# Designing a minibinder for an N-acetyltransferase

The target is an N-acetyltransferase from Alphaproteobacteria.

Target sequence: MIDRSIRLTTERLSLRPFEPDDASRLVEIQSNWNVTRMLRLAPWPPTLEAMAEWVDVHGQEWRAGEAYRFACTLEGQVIGCADIDAIGSGGAELGYFFDEAHWGKGYAREAAGAVRDFAFQTLDLDHLVAGHAAENPASGKVLEALGFRYIGEVKKFSRPHGRDVPYRLLRLERAWL

Starting binder: MELPVRLTPEQQRLFRRYLRRWRRRAARNGEPSEEEFRSYVLGFLFIVLPEEALRELLRRLRR

The predicted pose of the binder on its target:
Amino acid sequence: MIDRSIRLTTERLSLRPFEPDDASRLVEIQSNWNVTRMLRLAPWPPTLEAMAEWVDVHGQEWRAGEAYRFACTLEGQVIGCADIDAIGSGGAELGYFFDEAHWGKGYAREAAGAVRDFAFQTLDLDHLVAGHAAENPASGKVLEALGFRYIGEVKKFSRPHGRDVPYRLLRLERAWL
Amino acid sequence: MELPVRLTPEQQRLFRRYLRRWRRRAARNGEPSEEEFRSYVLGFLFIVLPEEALRELLRRLRR
């Protein structure tokens, strides 16, 4: 069991579990369609109630070893999320999203790199999967920089869009690093 | 719904656990559409299948 006092430190970021007070910041970040349209399961529009409930379930997920979600903070401000989800069979999914004001500065790669290392070094996983909407190639470049390799494309349901969208899939084996 | 691959007994057990997590999330959002459920099932398969089986599955789905 991983203690929720854990902190992942990078060059510029401190990653910690979300706290109840983070829910309003999550609403701010996800009230931007450019951010939320790239997410699979996020409601549109976001609500404080939905974000508070999402944060509230993290403890249960953590205790069950099902997911580990980190608030990515820059000088004390939450600017995004990076997480490991759906843990099973030696694998998991890596995901992230960031406030648009902080895109293009390497924060996603930095945070996702720390979470990738956590997955392999602390959780002892064998592989990770990740994906992104085809219309968001920047996310693909971040994943490739972390060692992910393209596997293929499918149509996947996007809750914000209410329909299937083209979705690129990538995979990273621990042994490739 | 019929899965695009056969699951081993262990994978079936993991799938049932994965579905329980989905149902907890869905309770806030209502019953999923067939499209949404299929997408969720694909997410599970992406995680549990070996790389070569996953590549083969994706080739079949693209066709």
């Amino acid at each position: 069991m991983i203690d929720r006092s854990i902190r992942l430190t990078t060059e510029r970021l401190s990653l910690r579990p979300f706290e109840p007070d983070d829910a309003s910041r999550l609403v701010e970040i996800q009230s931007n369609w450019n951010v939320t349209r790239m997410l699979r399961l996020a409601p549109w529009p976001p609500t404080l109630e939905a974000m508070a409930e999402w944060v509230d379930v993290h403890g249960q997920e953590w205790r069950a070893g099902e997911a580990y979600r980190f608030a990515c903070t820059l000088e004390g401000q939450v600017i995004g999320c990076a997480d490991i989800d759906a843990i099973g069979s030696g694998g998991a999914e890596l995901g992230y999203f960031f406030d648009e004001a902080h895109w293009g500065k390497g924060y996603a790669r930095e945070a996702a790199g720390a979470v990738r290392d956590f997955a392999f070094q602390t959780l002892d996983l064998d592989h990770l999967v990740a994906g992104h909407a085809a219309e968001n190639p920047a996310s693909g470049k971040v994943l490739e920089a972390l060692g992910f390799r393209y596997i293929g494309e499918v149509k996947k349901f996007s809750r914000p869009h209410g329909r299937d969208v083209p979705y690129r899939l990538l995979r990273l084996e621990r042994a490739w690093l | 719904m019929e899965l695009p691959v056969r699951l081993t007994p262990e994978q079936q057990r993991l799938f049932r656990r994965y579905l329980r997590r989905w149902r907890r999330r869905a309770a806030r959002n209502g019953e999923p559409s067939e499209e949404e459920f299929r997408s969720y099932v694909l997410g599970f398969l992406f995680i549990v299948l070996p790389e070569e089986a996953l590549r083969e599955l994706l080739r079949r789905l693209r066709r």

All structures and binding outcomes here are predictions from a modelled interface, not measurements.

## The binder's central helix and its flanks

The first variant combines Phe46Trp and Glu51Asp. Phe46, on helix 2, rests against target Val154, Lys156 and Leu169, while Glu51, on helix 3, meets target Arg171 and Trp176. The predicted outcome is a large decline in binding, so the starting design remains the running best. Trp46 keeps Leu169 but shifts toward target Glu93 and Val129, and Asp51 loses Trp176. The larger ring may not fit the original site, and the shorter acid may lack reach.

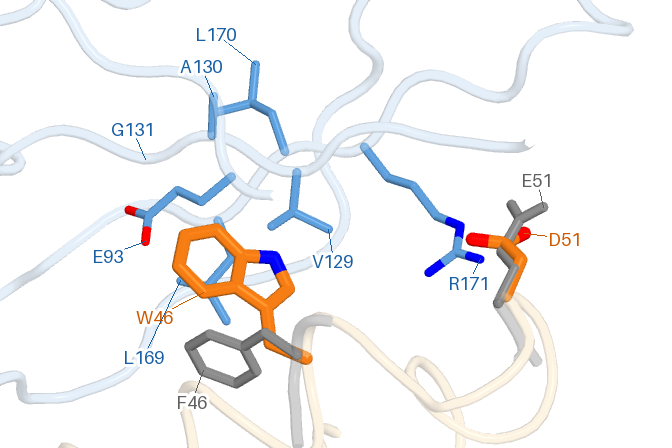
Phe46Trp and Glu51Asp (old side chains gray, new ones orange) near target Glu93, Val129, Leu169 and Arg171 (blue). Throughout, dashed lines are the polar contacts of just the one model drawn; the discussion ignores those that don't recur across predictions.

Arg24Ala removes a helix 1 side chain paired with target Glu66, and Arg55Ala a helix 3 side chain lying on target Ile151. This variant's computed affinity is lower than the running best's. Neither alanine holds a steady contact, probably because a methyl group is too short.

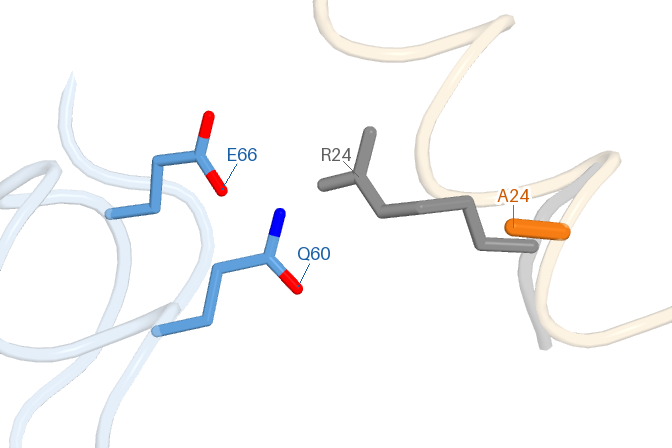
Arg24Ala near target Gln60 and Glu66.

Next come Glu36Phe and Pro50Glu. Glu36, on helix 2, touches target Phe157 and forms a salt bridge with Arg159; loop residue Pro50 grazes target Arg171. The binder's predicted hold loosens sharply. No reliable bound arrangement emerges, so the lost charge pair and a more flexible loop are only possible causes.

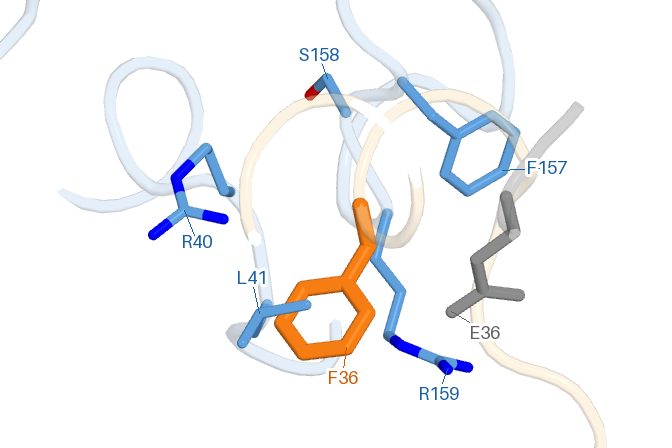
Glu36Phe, superimposed on the earlier design's pose, near target Phe157 and Arg159.

Glu35Val replaces a helix 2 acid close to target Asp164. Alongside it, Phe46Ile removes the ring beside target Val154, and Arg55Trp alters the contact with target Ile151. In the model, this combination loses heavily. Its placement is uncertain, and any relief of charge repulsion is apparently outweighed.

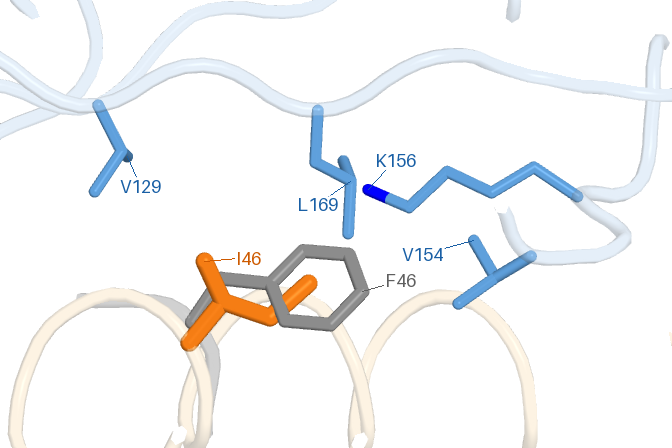
Phe46Ile among target Val129, Val154, Lys156 and Leu169.

Phe46Gln and Leu58Pro change residues that both touch target Leu169, with helix 3's Leu58 also covering target Ile151. The pair is predicted to hurt binding badly. The complex cannot be modelled with confidence, but glutamine presumably sacrifices nonpolar packing, and proline may distort the helix.

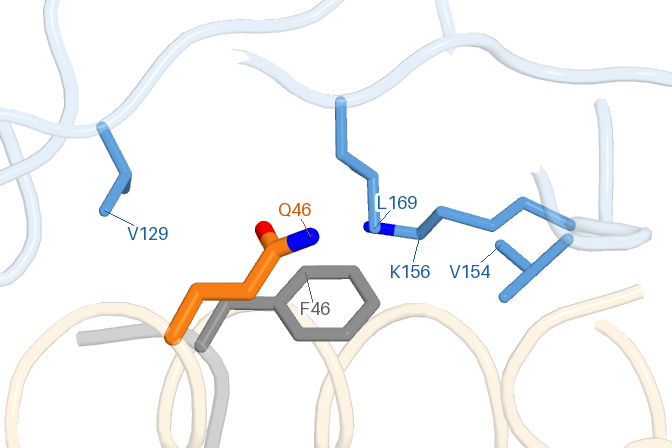
Phe46Gln, superimposed on the earlier design's pose, near target Val154, Lys156 and Leu169.

## Around target Arg171 and Trp176

Still on the starting design, Arg24Ala, Glu51Arg and Leu61Tyr are made together. Arg24 pairs with target Glu66, Glu51 lies against target Arg171 and Trp176, and helix 3's Leu61 brushes target Val154. The computed result is a steep decline in binding. Tyr61 gains a hydrogen bond to the backbone of target Lys155, but the Glu66 pairing disappears and Arg51 only skims Trp176. Repulsion from Arg171 may contribute.

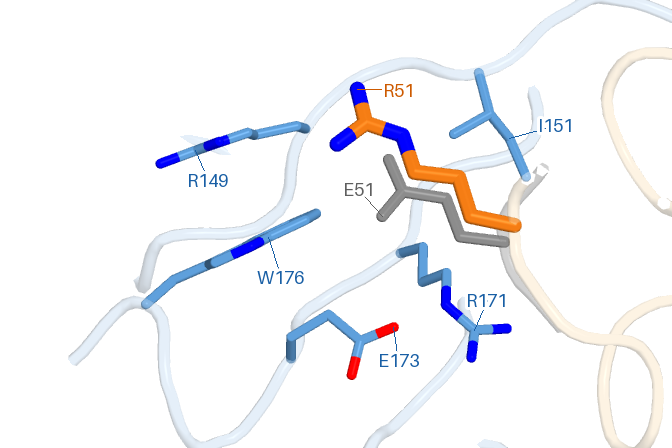
Glu51Arg near target Arg171, Glu173 and Trp176.

Glu36Asp shortens the partner of target Arg159, while Glu51Lys reverses the charge beside target Arg171. Predicted affinity falls below that of the running best. Asp36 still touches target Phe157 but loses its salt bridge, and Lys51 scarcely meets the target. Both reach and charge may matter, although their effects cannot be separated here.

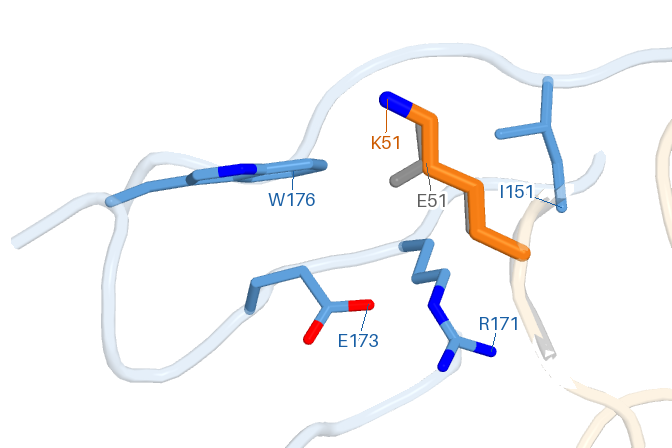
Glu51Lys near target Ile151, Arg171, Glu173 and Trp176.

Glu36Trp, Glu51Tyr and Leu54Tyr put aromatic rings at positions touching target Phe157, Arg171 and Ile151, respectively. The modelled grip weakens greatly. All three rings find extra packing, yet the salt bridges from binder positions 24 and 36 vanish, as does binder Ser39's hydrogen bond to the Phe157 backbone. Added bulk seems a poor substitute for these polar contacts.

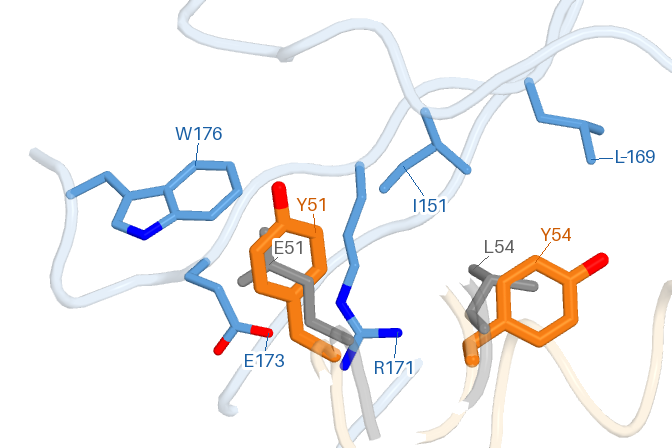
Glu51Tyr and Leu54Tyr near target Ile151, Leu169, Arg171 and Trp176.

Gln11Arg changes a helix 1 residue with no lasting target contact, and Glu51Gly removes the side chain against target Arg171 and Trp176. The prediction counts this a major loss for binding. No dependable pose results; glycine may both forfeit packing and destabilize the start of helix 3.

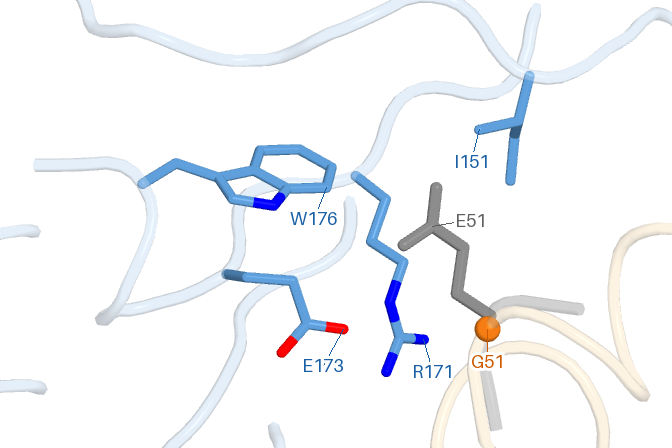
Glu51Gly near target Arg171, Glu173 and Trp176.

## Helix 2 against the target's strands

Ser39Glu and Ile47Val both lie on helix 2. Ser39 hydrogen-bonds to target Phe157, and Ile47 sits over target Ala86, Gly91 and Ala92. The pair looks roughly neutral for predicted binding and is not kept. Glu39 trades Phe157 for a salt bridge with target Lys156, while Val47 retains isoleucine's contacts and adds target Glu93. Gains and losses plausibly cancel.

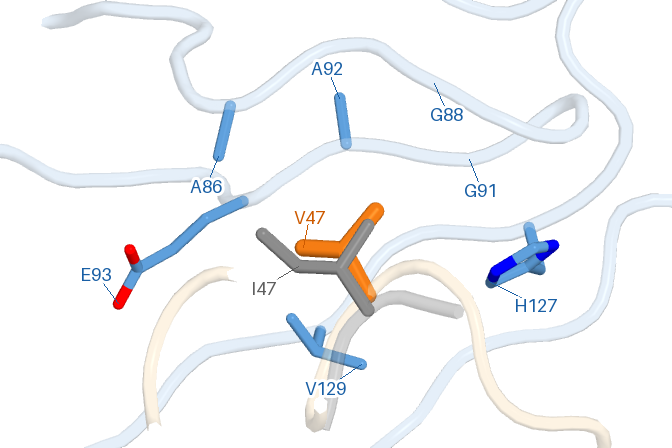
Ile47Val near target Ala86, Gly91, Ala92 and Glu93.

Ser39Trp enlarges the residue beside target Phe157, and Phe46Asp replaces the ring on target Val154, Lys156 and Leu169. The expected outcome is much weaker binding. The model settles on no clear pose, though burying an acid against valine and leucine is probably costly.

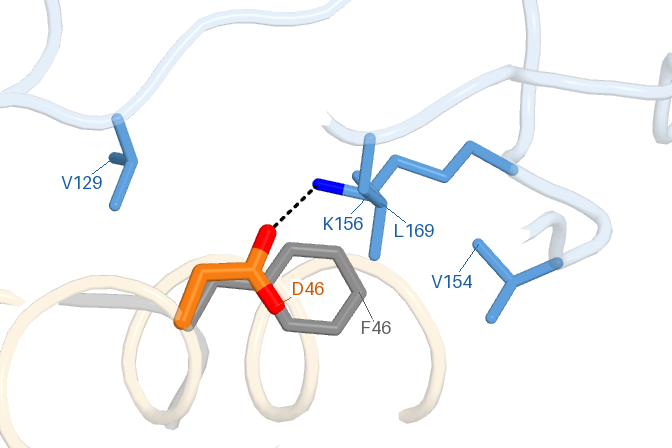
Phe46Asp among target Val129, Val154, Lys156 and Leu169.

Phe46Asp now joins Pro50Trp and Leu58Lys. Phe46 and Leu58 share target Leu169, while Pro50 lightly touches target Arg171. Computed affinity is far below the running best's. There is no trustworthy complex to inspect, but charging two nonpolar contact residues is a likely liability.

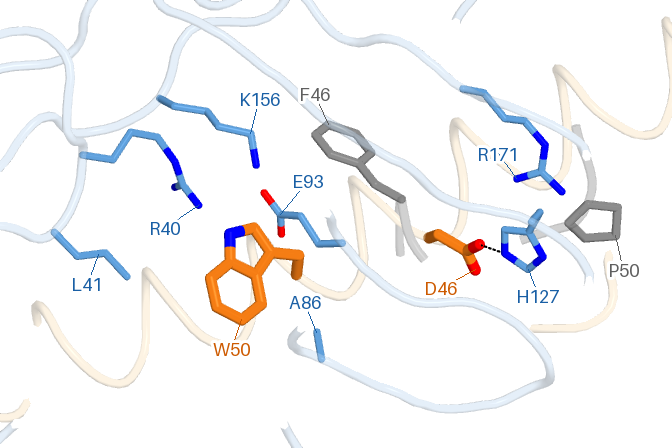
Phe46Asp and Pro50Trp with target Glu93, His127, Lys156 and Arg171.

Another variant pairs Glu35Ser, at the acid near target Asp164, with Ile47Val, over target Ala86, Gly91 and Ala92. The predicted hold tightens, and this becomes the running best. Ser35 only grazes Asp164, Val47 preserves a backbone hydrogen bond to target His127, and binder Tyr40 now meets target Leu41. Relief of repulsion between the acids is plausible, but neither change is tested alone.

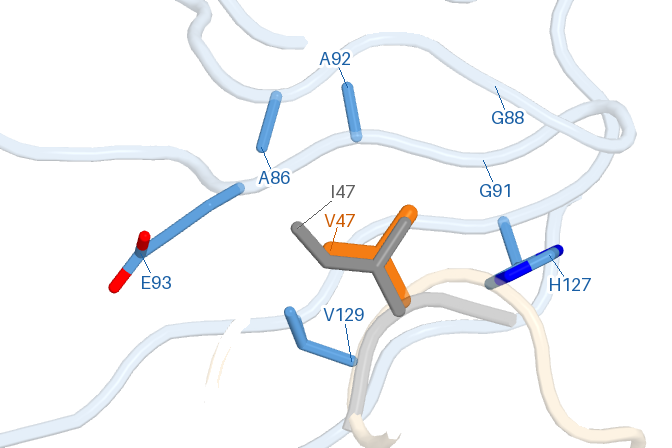
Ile47Val near target Gly91, Ala92 and His127.

## Helix 1 and the edges of the interface

Leu14Glu, Arg25Tyr and Gly43Gln follow. On helix 1, Leu14 touches target Gly88 and Ser89, and Arg25 pairs with target Glu61 and Asp85 close to target Arg69. Gly43, on helix 2, hardly reaches target Lys156. The set wins on predicted binding and is carried forward. Glu14 hydrogen-bonds to Ser89, Tyr25 to target Arg159, and Gln43 to target Glu93. These bonds, with less repulsion from Arg69, may together outweigh the lost salt bridges.

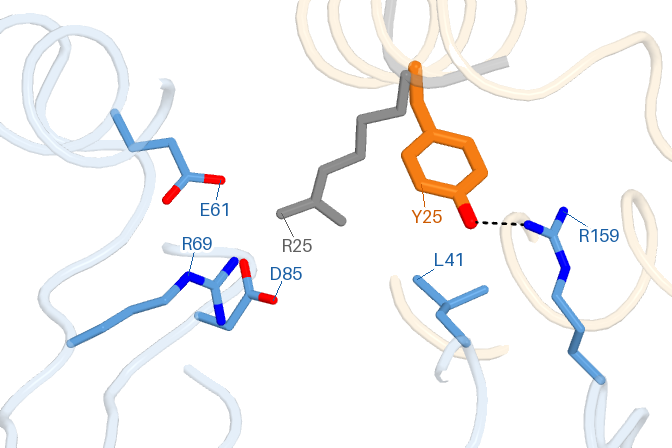
Arg25Tyr near target Glu61, Arg69, Asp85 and Arg159.

Leu49Ser, Leu58Lys and Arg62His alter helix 3 and the loop before it. Leu49's backbone bonds to target Arg171, Leu58 covers target Ile151, Gly152 and Leu169, and Arg62 brushes target Glu153. The changes are predicted to harm binding severely and are dropped. The binder's position becomes uncertain; lysine again seems ill suited to this nonpolar patch, though it is never tried alone.

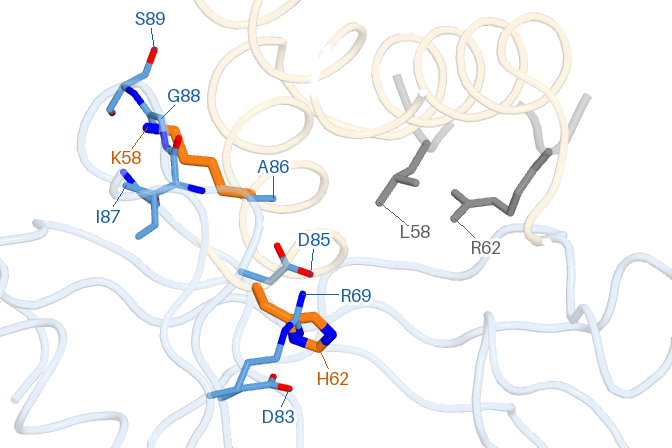
Leu58Lys and Arg62His, superimposed on the earlier design's pose, with target Arg69, Asp85 and Ser89.

Ser33Pro changes a loop residue just touching target Phe157, and Leu58Val shortens the side chain on target Ile151, Gly152 and Leu169. The computed outcome is improved binding, and both changes stay. Pro33 settles against Phe157, Val58 exchanges Leu169 for target Val154, and binder Ser39 regains its hydrogen bond to the Phe157 backbone. Proline may steady the loop while valine keeps the helix 3 contact nonpolar.

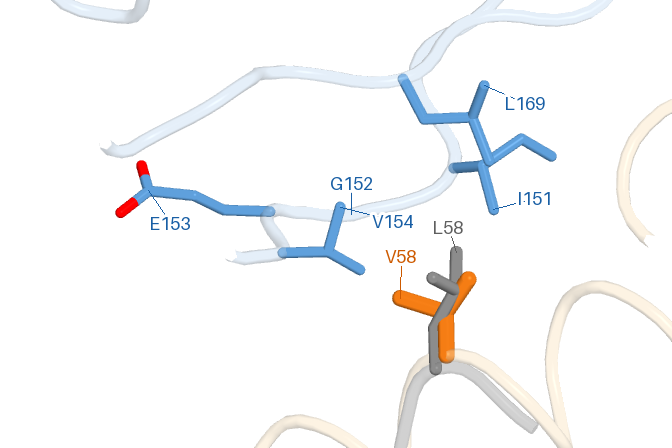
Leu58Val near target Ile151, Gly152, Val154 and Leu169.

## The interface as a whole

The best design carries Leu14Glu, Arg25Tyr, Ser33Pro, Glu35Ser, Gly43Gln, Ile47Val and Leu58Val, and is predicted to bind far better than the start.

Final binder: MELPVRLTPEQQREFRRYLRRWRRYAARNGEPPESEFRSYVLQFLFVVLPEEALRELVRRLRR

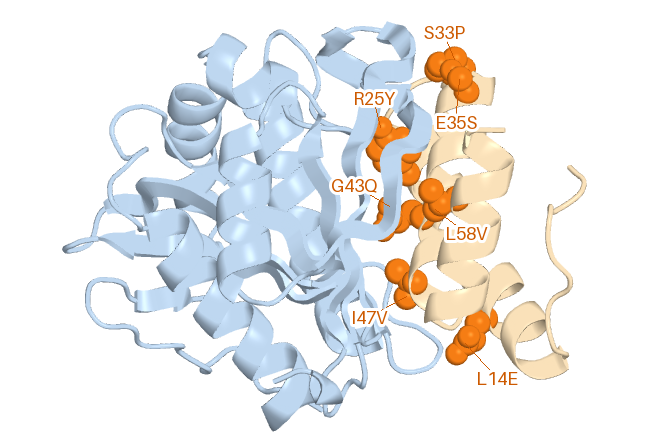
The final complex, with the target pale blue, the binder pale orange and the changed side chains as orange spheres.

The predictions favor a nonpolar center: binder Phe46, Leu54 and Val58 over target Ile151, Val154 and Leu169, with valine or isoleucine at binder position 47. Around it they favor long charged side chains, with Arg21 and Arg24 reaching target Glu66, Glu36 reaching target Arg159, and Glu51 against target Arg171 and Trp176. Hydrogen-bonding side chains at binder positions 14, 25 and 43, proline at 33 and a small neutral residue at 35 are also favored, though only tested in combinations.

The predictions argue against replacing Phe46, putting charge or proline at binder position 58, trimming Arg24 and Arg55, or exchanging Glu36 and Glu51 for shorter, aromatic or, at 51, positive residues.